# Tuning a minibinder against the PH domain of FAN

The starting design was an 86-residue minibinder that laid its second and third helices across strands and loops of its target, the BEACH-type PH domain of human protein FAN. Nothing here was measured: all structures and outcomes are computed predictions.

Target sequence: NISEKLHMECKAEMVTPLVTNPGHVCITDTNLYFQPLNGYPKPVVQITLQDVRRIYKRRHGLMPLGLEVFCTEDDLCSDIYLKFYEPQDRDDLYFYIA

Starting binder: GLLEDLKFILKTLEILERILNGYGSHESRHYKKYISISKTAIIAFIKYLEKFGGNPDPAVVAKIRNLRFLSKDLIQRILTFIEENN

Here is the predicted structure of the unmutated complex.
């Protein structure tokens, strides 16, 4: 497929053990992307949807805003934990991938 | 306070790390890695608070509060994982 169709885009934060990184989540027919805000040194995270092994809805600060994505094999994949500002965005992404 | 909270969180993470050693999944290895990162930072901030607790730098206190929040969130995710895979 030489072109990708955007399905949805929303604001979110990538959550790590020490910090959260605000940015944008984009999902297409083949990939999940997280783009940190301009000025952050972190690269764009790209996850091929075919590589997603498990996805969990999580509570973040007791709110239903978290989405935890685990990819194939430890040595090949980028796992990501996303916190959304709106529960509907989290749920929409979950049901698209699941 | 913050110091007591961090000490409790550290103890909880140590217990969860031991429990996760009984698992062999990708998720358990991921969580153990995150525990290690979190513990290192928590230990450093415990030492900071023990040394400067009478008048800590507000900017450092903000970082500690953020770490406390993120660590509690990590604990909750690990507990849910254990419950779901028990």
């Amino acid at each position: 497929n030489i072109s990708e169709k955007l399905h949805m885009e929303c604001k979110a934060e990538m959550v790590t053990p020490l910090v959260t990184n605000p940015g944008h989540v984009c999902i297409t027919d083949t990939n999940l992307y997280f783009q940190p805000l301009n000025g952050y040194p972190k690269p764009v995270v790209q996850i091929t949807l075919q590589d997603v092994r498990r996805i969990y809805k999580r509570r973040h600060g007791l709110m239903p805003l978290g989405l935890e994505v685990f990819c194939t094999e430890d040595d090949l994949c980028s796992d990501i934990y996303l916190k959304f500002y709106e529960p509907q965005d989290r749920d929409d992404l979950y049901f698209y991938i699941a | 306070g913050l110091l007591e909270d961090l000490k409790f969180i550290l103890k909880t993470l140590e217990i969860l790390e031991r429990i996760l050693n009984g698992y062999g999944s990708h998720e358990s290895r991921h969580y153990k890695k995150y525990i290690s990162i979190s513990k290192t930072a928590i230990i450093a901030f415990i030492k900071y608070l023990e040394k400067f607790g009478g008048n800590p730098d507000p900017a450092v206190v903000a970082k500690i509060r953020n770490l406390r929040f993120l660590s509690k969130d990590l604990i909750q995710r690990i507990l849910t994982f254990i419950e779901e895979n028990n």

On helix 2, binder residues H26, E27, H30 and Y31 gathered around target F70. On helix 3, binder L70 rested against target P17, L18 and V19, while binder R77 and E84 formed salt bridges with target E68 and R58, respectively.

## 1. Position 84

Replacing E with K at position 84 made a far poorer predicted binder than the start. The glutamate had paired with target R58, and with lysine the binder could not be placed reliably. Repulsion between positive charges is a plausible cause.

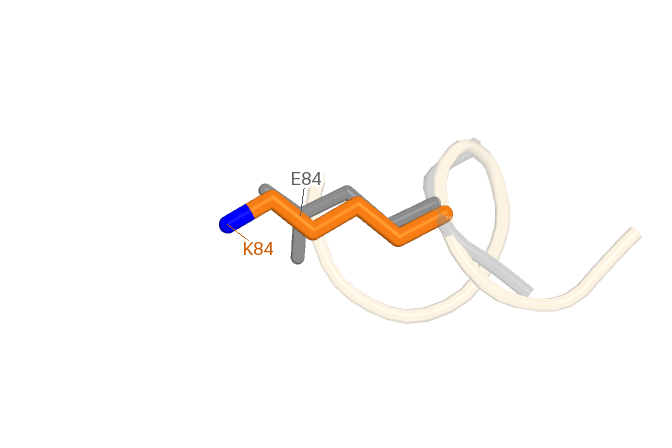
E to K at position 84, with the old binder overlaid on the new placement: the old side chain is gray, the new one orange, and target residues, blue in close-ups, are too distant to appear. The close-ups each come from a single predicted structure, whose polar contacts are dashed; some don't hold up in repeat predictions, and the text doesn't count them.

## 2. Positions 30 and 63

With H to R at position 30 and K to M at position 63, the design outperformed the start in silico and became the running best. Arginine stayed against target F70 and turned a hydrogen bond with target D79 into a salt bridge. Position 63 had no lasting target contact, so arginine is the likelier contributor, though neither replacement was tried alone.

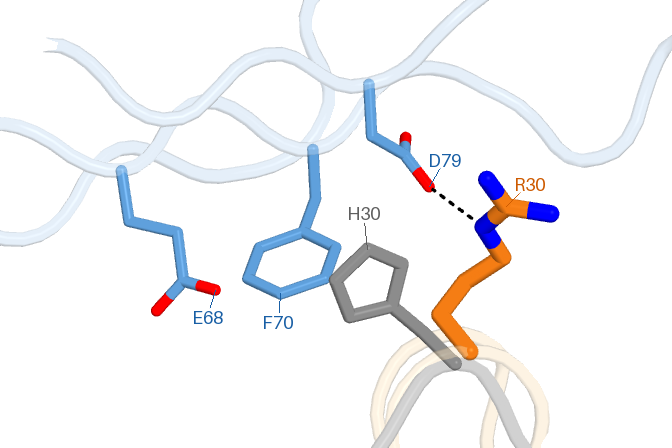
H to R at position 30, with target E68, F70 and D79.

## 3. Position 84

E to I at position 84 left predicted affinity about level with the running best and was not kept. The glutamate by now only grazed target Y56, and isoleucine found no stable partner, so there was apparently little to lose.

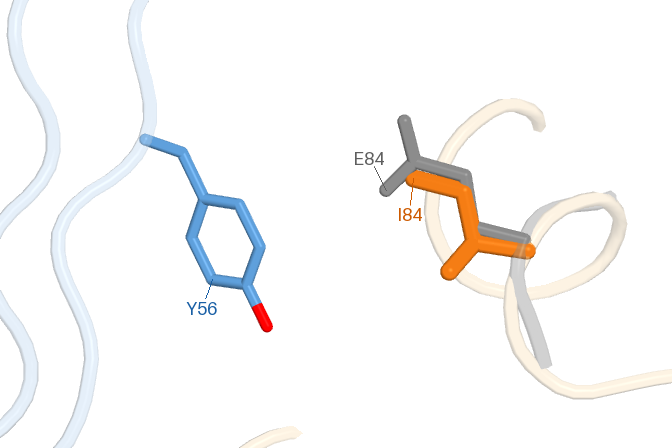
E to I at position 84, with target Y56.

## 4. Positions 26 and 73

H to Y at position 26 and D to N at position 73 roughly tied with the running best in the prediction, and neither was retained. Tyrosine stayed against target F70 and E73 but gave up hydrogen bonds to target C71 and D79. Asparagine, similar in shape to aspartate, preserved the hydrogen bonds to target H60 and Y81.

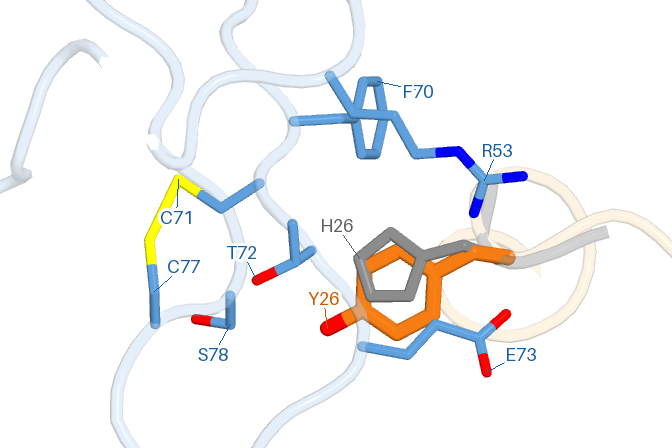
H to Y at position 26, with target residues including F70, E73 and S78.

## 5. Positions 30 and 31

R to H at position 30, paired with Y to I at position 31, came out far behind the running best in the prediction. No dependable complex emerged. Isoleucine cannot make the tyrosine's hydrogen bonds to target R58 and E68, and histidine is poorly suited to a salt bridge with target D79, so either replacement could be responsible.

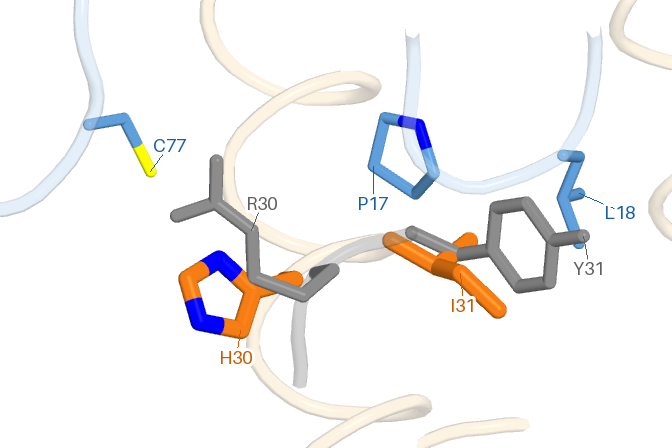
R to H at position 30 and Y to I at position 31, with the old binder overlaid on the new placement near target P17, L18 and C77.

## 6. Positions 26 and 73

After H to I at position 26 and D to V at position 73, predicted binding was weaker than for the running best. Both nonpolar side chains still touched the target, but hydrogen bonds vanished: from position 26 to target C71 and D79, and from position 73 to target H60 and Y81. Since design 4 tolerated losing the first pair, the second may matter more.

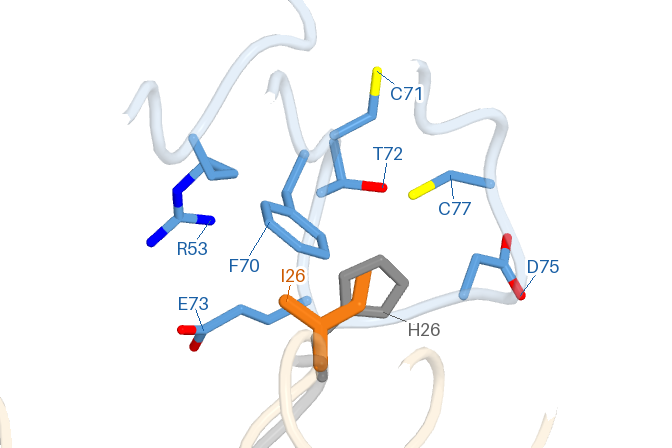
H to I at position 26, with target residues including F70, E73 and C77.

## 7. Position 33

K to I at position 33 underperformed the running best in silico by a wide margin, leaving the binder's placement uncertain. This helix 2 lysine had no persistent target partner, so the contacts do not explain the loss.

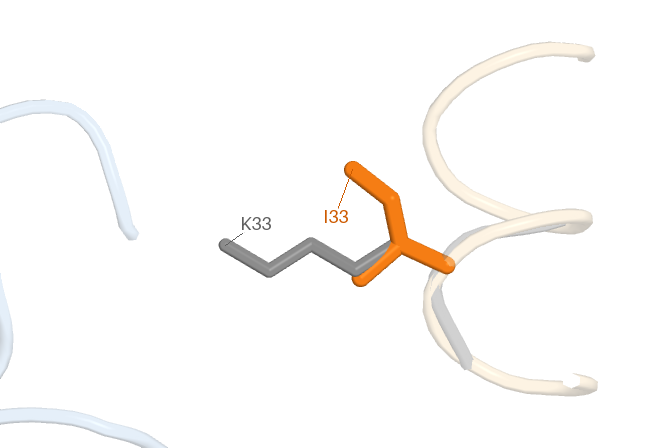
K to I at position 33, with the old binder overlaid on the new placement and no target residue in range.

## 8. Positions 84 and 85

E to F at position 84 and N to W at position 85 left predicted binding essentially unchanged, and the running best stood. Phenylalanine settled against target Y56, while tryptophan made no lasting contact. The extra aromatic bulk at the end of helix 3 brought no evident benefit.

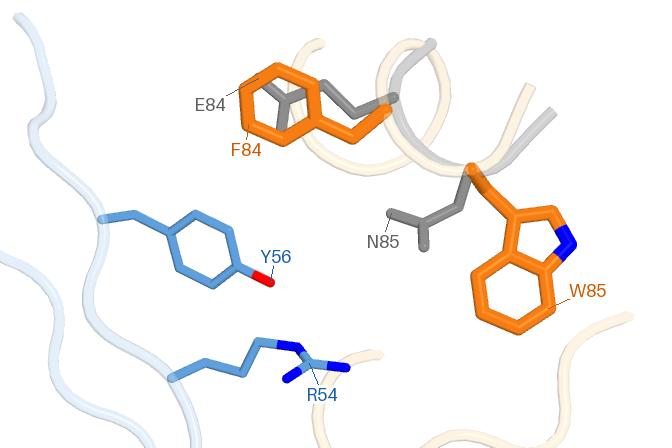
E to F at position 84 and N to W at position 85, with target R54 and Y56.

## 9. Position 31

With Y to G at position 31, predicted affinity was far lower than for the running best, and no reliable arrangement was found. The tyrosine had leaned on target E68 and F70 and hydrogen-bonded to target R58 and E68. Glycine offers neither ring nor hydroxyl, and may also loosen the helix.

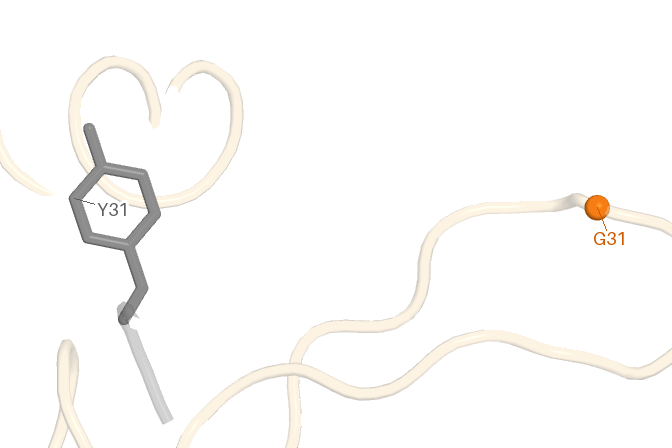
Y to G at position 31, with the old binder overlaid on the new placement and no target residue nearby.

## 10. Positions 27 and 30

Combining E to A at position 27 with R to H at position 30 gave a much poorer predicted binder than the running best. Both positions still touched target F70, but their salt bridges to target R53 and D79 were gone, as was the hydrogen bond from position 27 to target Y56. This suggests that covering F70 needs support from polar contacts around it.

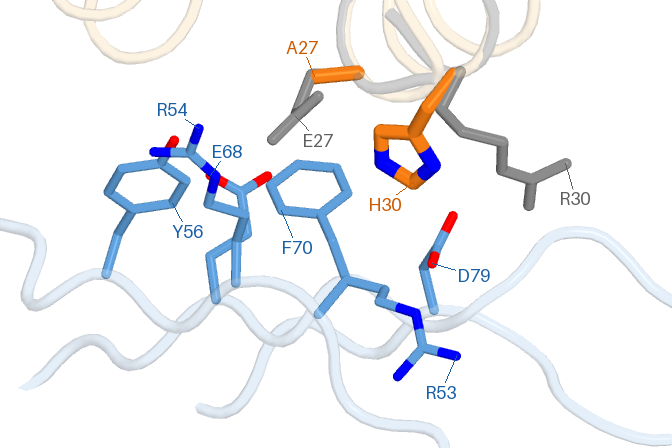
E to A at position 27 and R to H at position 30, with target residues including R53, Y56, F70 and D79.

## 11. Positions 26 and 77

H to K at position 26 and R to F at position 77 fell far behind the running best in the prediction, with no convincing docked structure. Binder R77 had lain against target R58 and Y81 and paired with target E68, a salt bridge phenylalanine cannot form. Disturbing the contacts of binder H26 around target F70 may also have contributed.

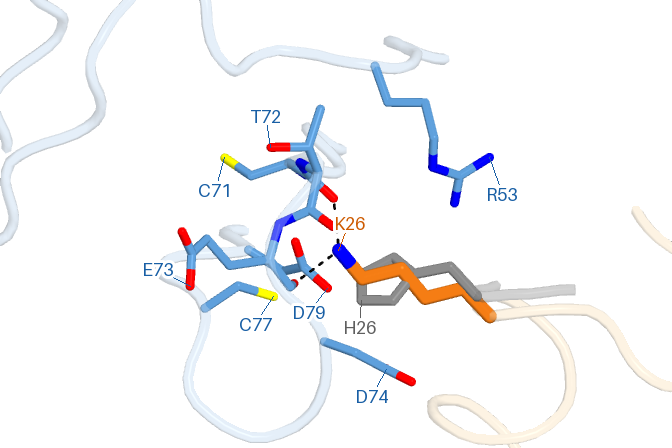
H to K at position 26, with target residues including C71, E73 and D79.

## 12. Positions 31 and 85

The design with Y to Q at position 31 and N to L at position 85 greatly underperformed the running best in silico. It could not be docked with confidence. As position 85 had no steady target partner, suspicion falls on glutamine, which can hydrogen-bond but lacks the ring that met target F70.

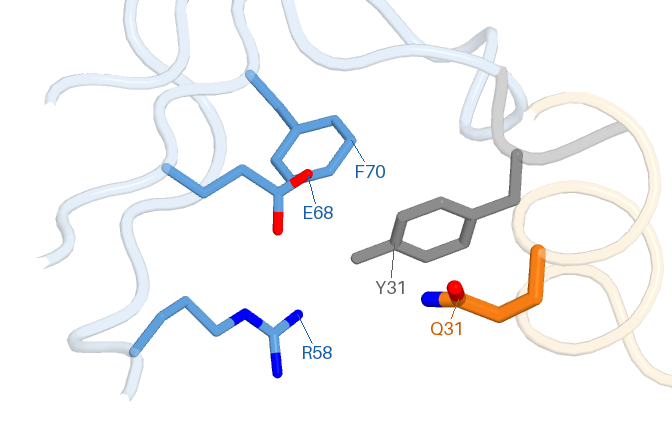
Y to Q at position 31, with target R58, E68 and F70.

## 13. Positions 52 and 80

F to N at position 52 and T to A at position 80 came out slightly ahead in the prediction, giving a new running best. Position 52 sat in a loop with no regular target contact, and position 80 only brushed target R58 before and after. Binder E84 gained contact with target Y56 and a salt bridge to R58, but the source of the small gain is unclear.

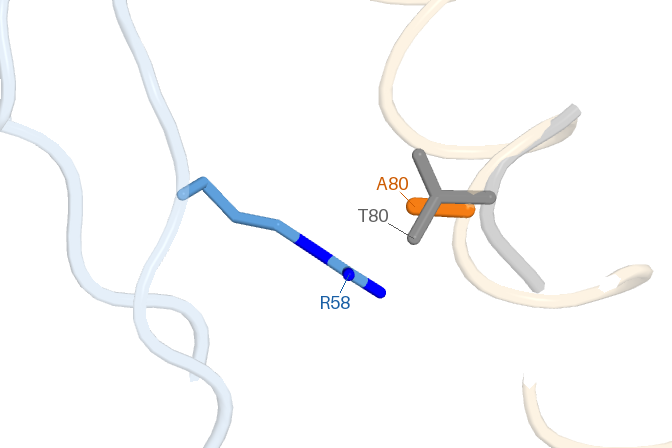
T to A at position 80, with target R58.

## 14. Positions 12 and 47

Predicted affinity hardly moved with T to V at position 12 and K to N at position 47, so the running best remained. These sites, on helices 1 and 2, did not consistently touch the target in either form.

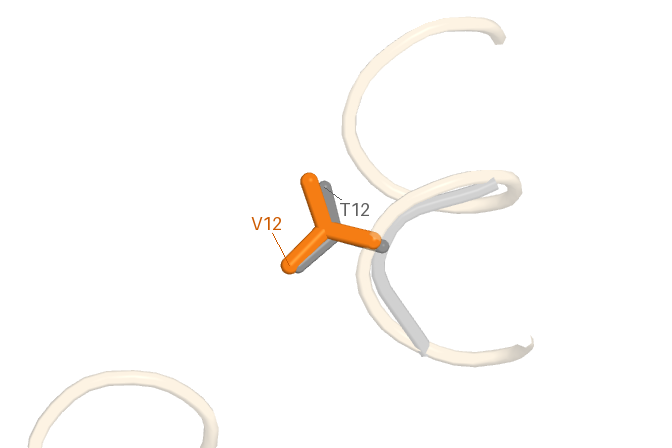
T to V at position 12, with no target residue close enough to show.

## 15. Positions 70 and 77

L to T at position 70 and R to E at position 77 made predicted binding far weaker than for the running best, and the complex became uncertain. Threonine offers less nonpolar surface to target P17, L18 and V19, while glutamate would face the like charge of target E68. Either could account for the drop.

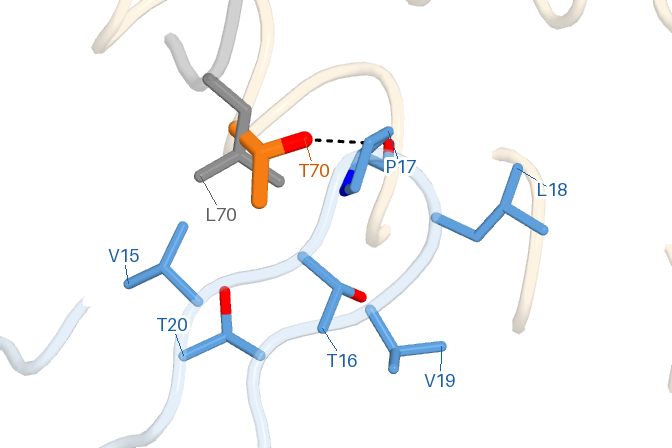
L to T at position 70, with target V15 through T20.

## 16. Positions 27 and 34

E to W at position 27 with Y to L at position 34 underperformed the running best in silico. Tryptophan lay against target R53, R54 and F70 but lost the salt bridge to R53 and the hydrogen bond to target Y56. Leucine kept touching target P17 but let go of target D79. The added bulk apparently did not make up for lost polar contacts.

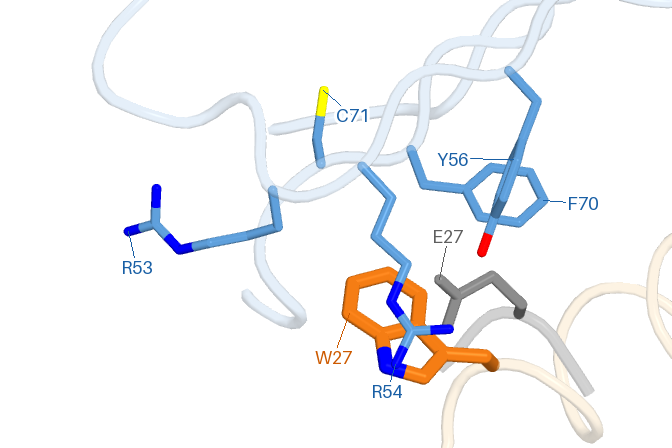
E to W at position 27, with target residues including R53, R54, Y56 and F70.

## 17. Positions 30 and 77

With R to H at position 30 and R to K at position 77, predicted affinity was much lower than for the running best. Lysine kept the same partners, including the salt bridge to target E68, whereas histidine reduced the salt bridge with target D79 to a hydrogen bond. That points toward position 30, although lysine's shorter reach could also matter.

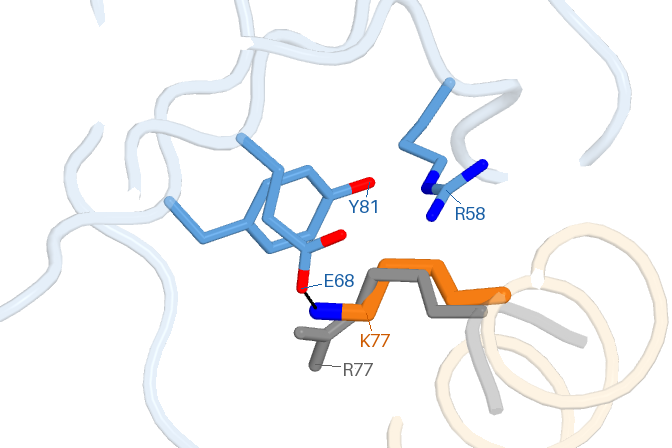
R to K at position 77, with target R58, E68 and Y81.

## 18. Position 34

Y to D at position 34 produced a slightly better predicted binder, which became the running best. Aspartate stayed against target P17 but dropped the hydrogen bond to target D79, which gained one from binder H26. This exchange does not clearly explain the improvement.

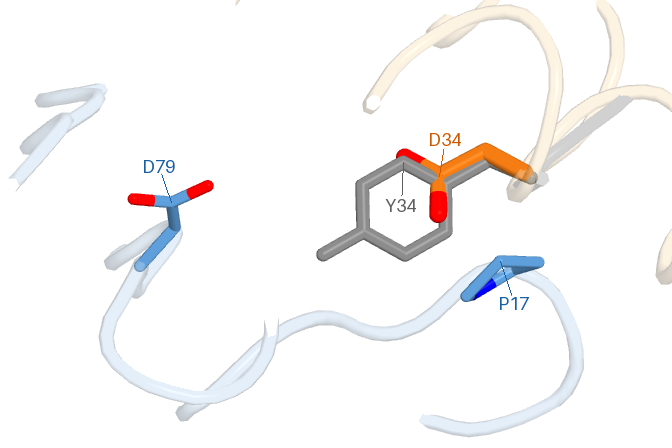
Y to D at position 34, with target P17 and D79.

## 19. Position 84

E to L at position 84 roughly matched the running best in silico and was not adopted. Leucine still met target Y56 without the salt bridge to target R58, suggesting that this bridge was dispensable.

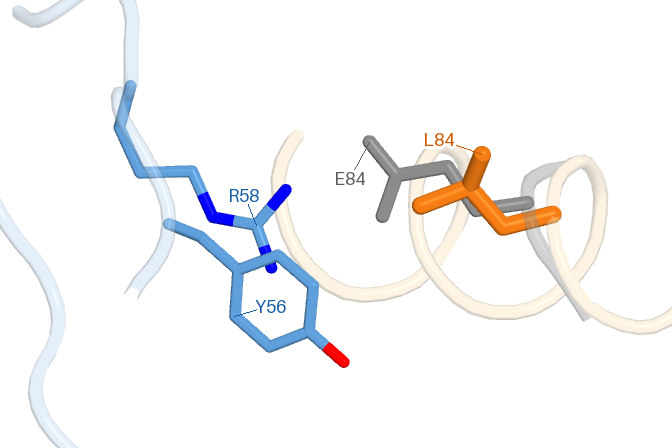
E to L at position 84, with target Y56 and R58.

## What this target wants from a binder

Design 18 was the overall best, with a confidently modelled interface and far stronger predicted binding than the start. It carried H to R at position 30, Y to D at 34, F to N at 52, K to M at 63 and T to A at 80.

Final binder: GLLEDLKFILKTLEILERILNGYGSHESRRYKKDISISKTAIIAFIKYLEKNGGNPDPAVVAMIRNLRFLSKDLIQRILAFIEENN

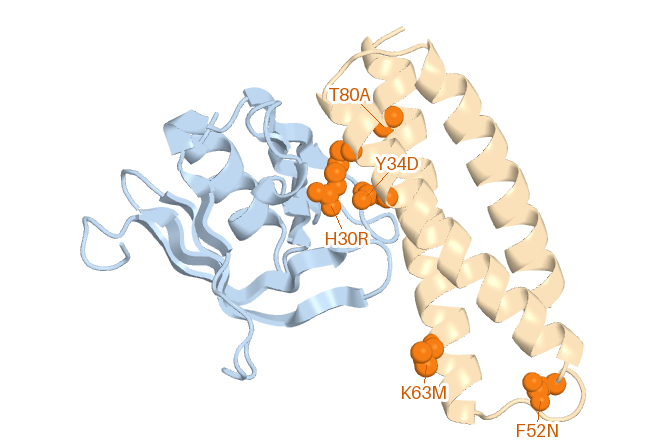
The final complex, with the target pale blue, the binder pale orange and side chains that differ from the start as orange spheres.

On helix 2, the predictions favor side chains that cover target F70 while bonding to its polar neighbors. Tyrosine at 31 has the clearest support, reaching target R58 and E68. Paired replacements also point to glutamate at 27, near target R53, R54 and Y56, and arginine at 30. That arginine paired with target D79 in earlier models but bonded to the backbone of target L76 in the final one, so its exact partner is uncertain.

On helix 3, they favor arginine at 77 opposite target E68, a hydrogen-bonding aspartate or asparagine at 73 for target H60 and Y81, and leucine at 70 against target P17 to V19, though this evidence also comes from paired replacements. Binder I37 and F69 added nonpolar contacts but were never varied.

Binder position 34 did not need a ring, and position 84 accepted nonpolar residues. The predictions argue against lysine at 84, isoleucine at 33, removing the tyrosine at 31, and trading the central polar contacts for nonpolar bulk.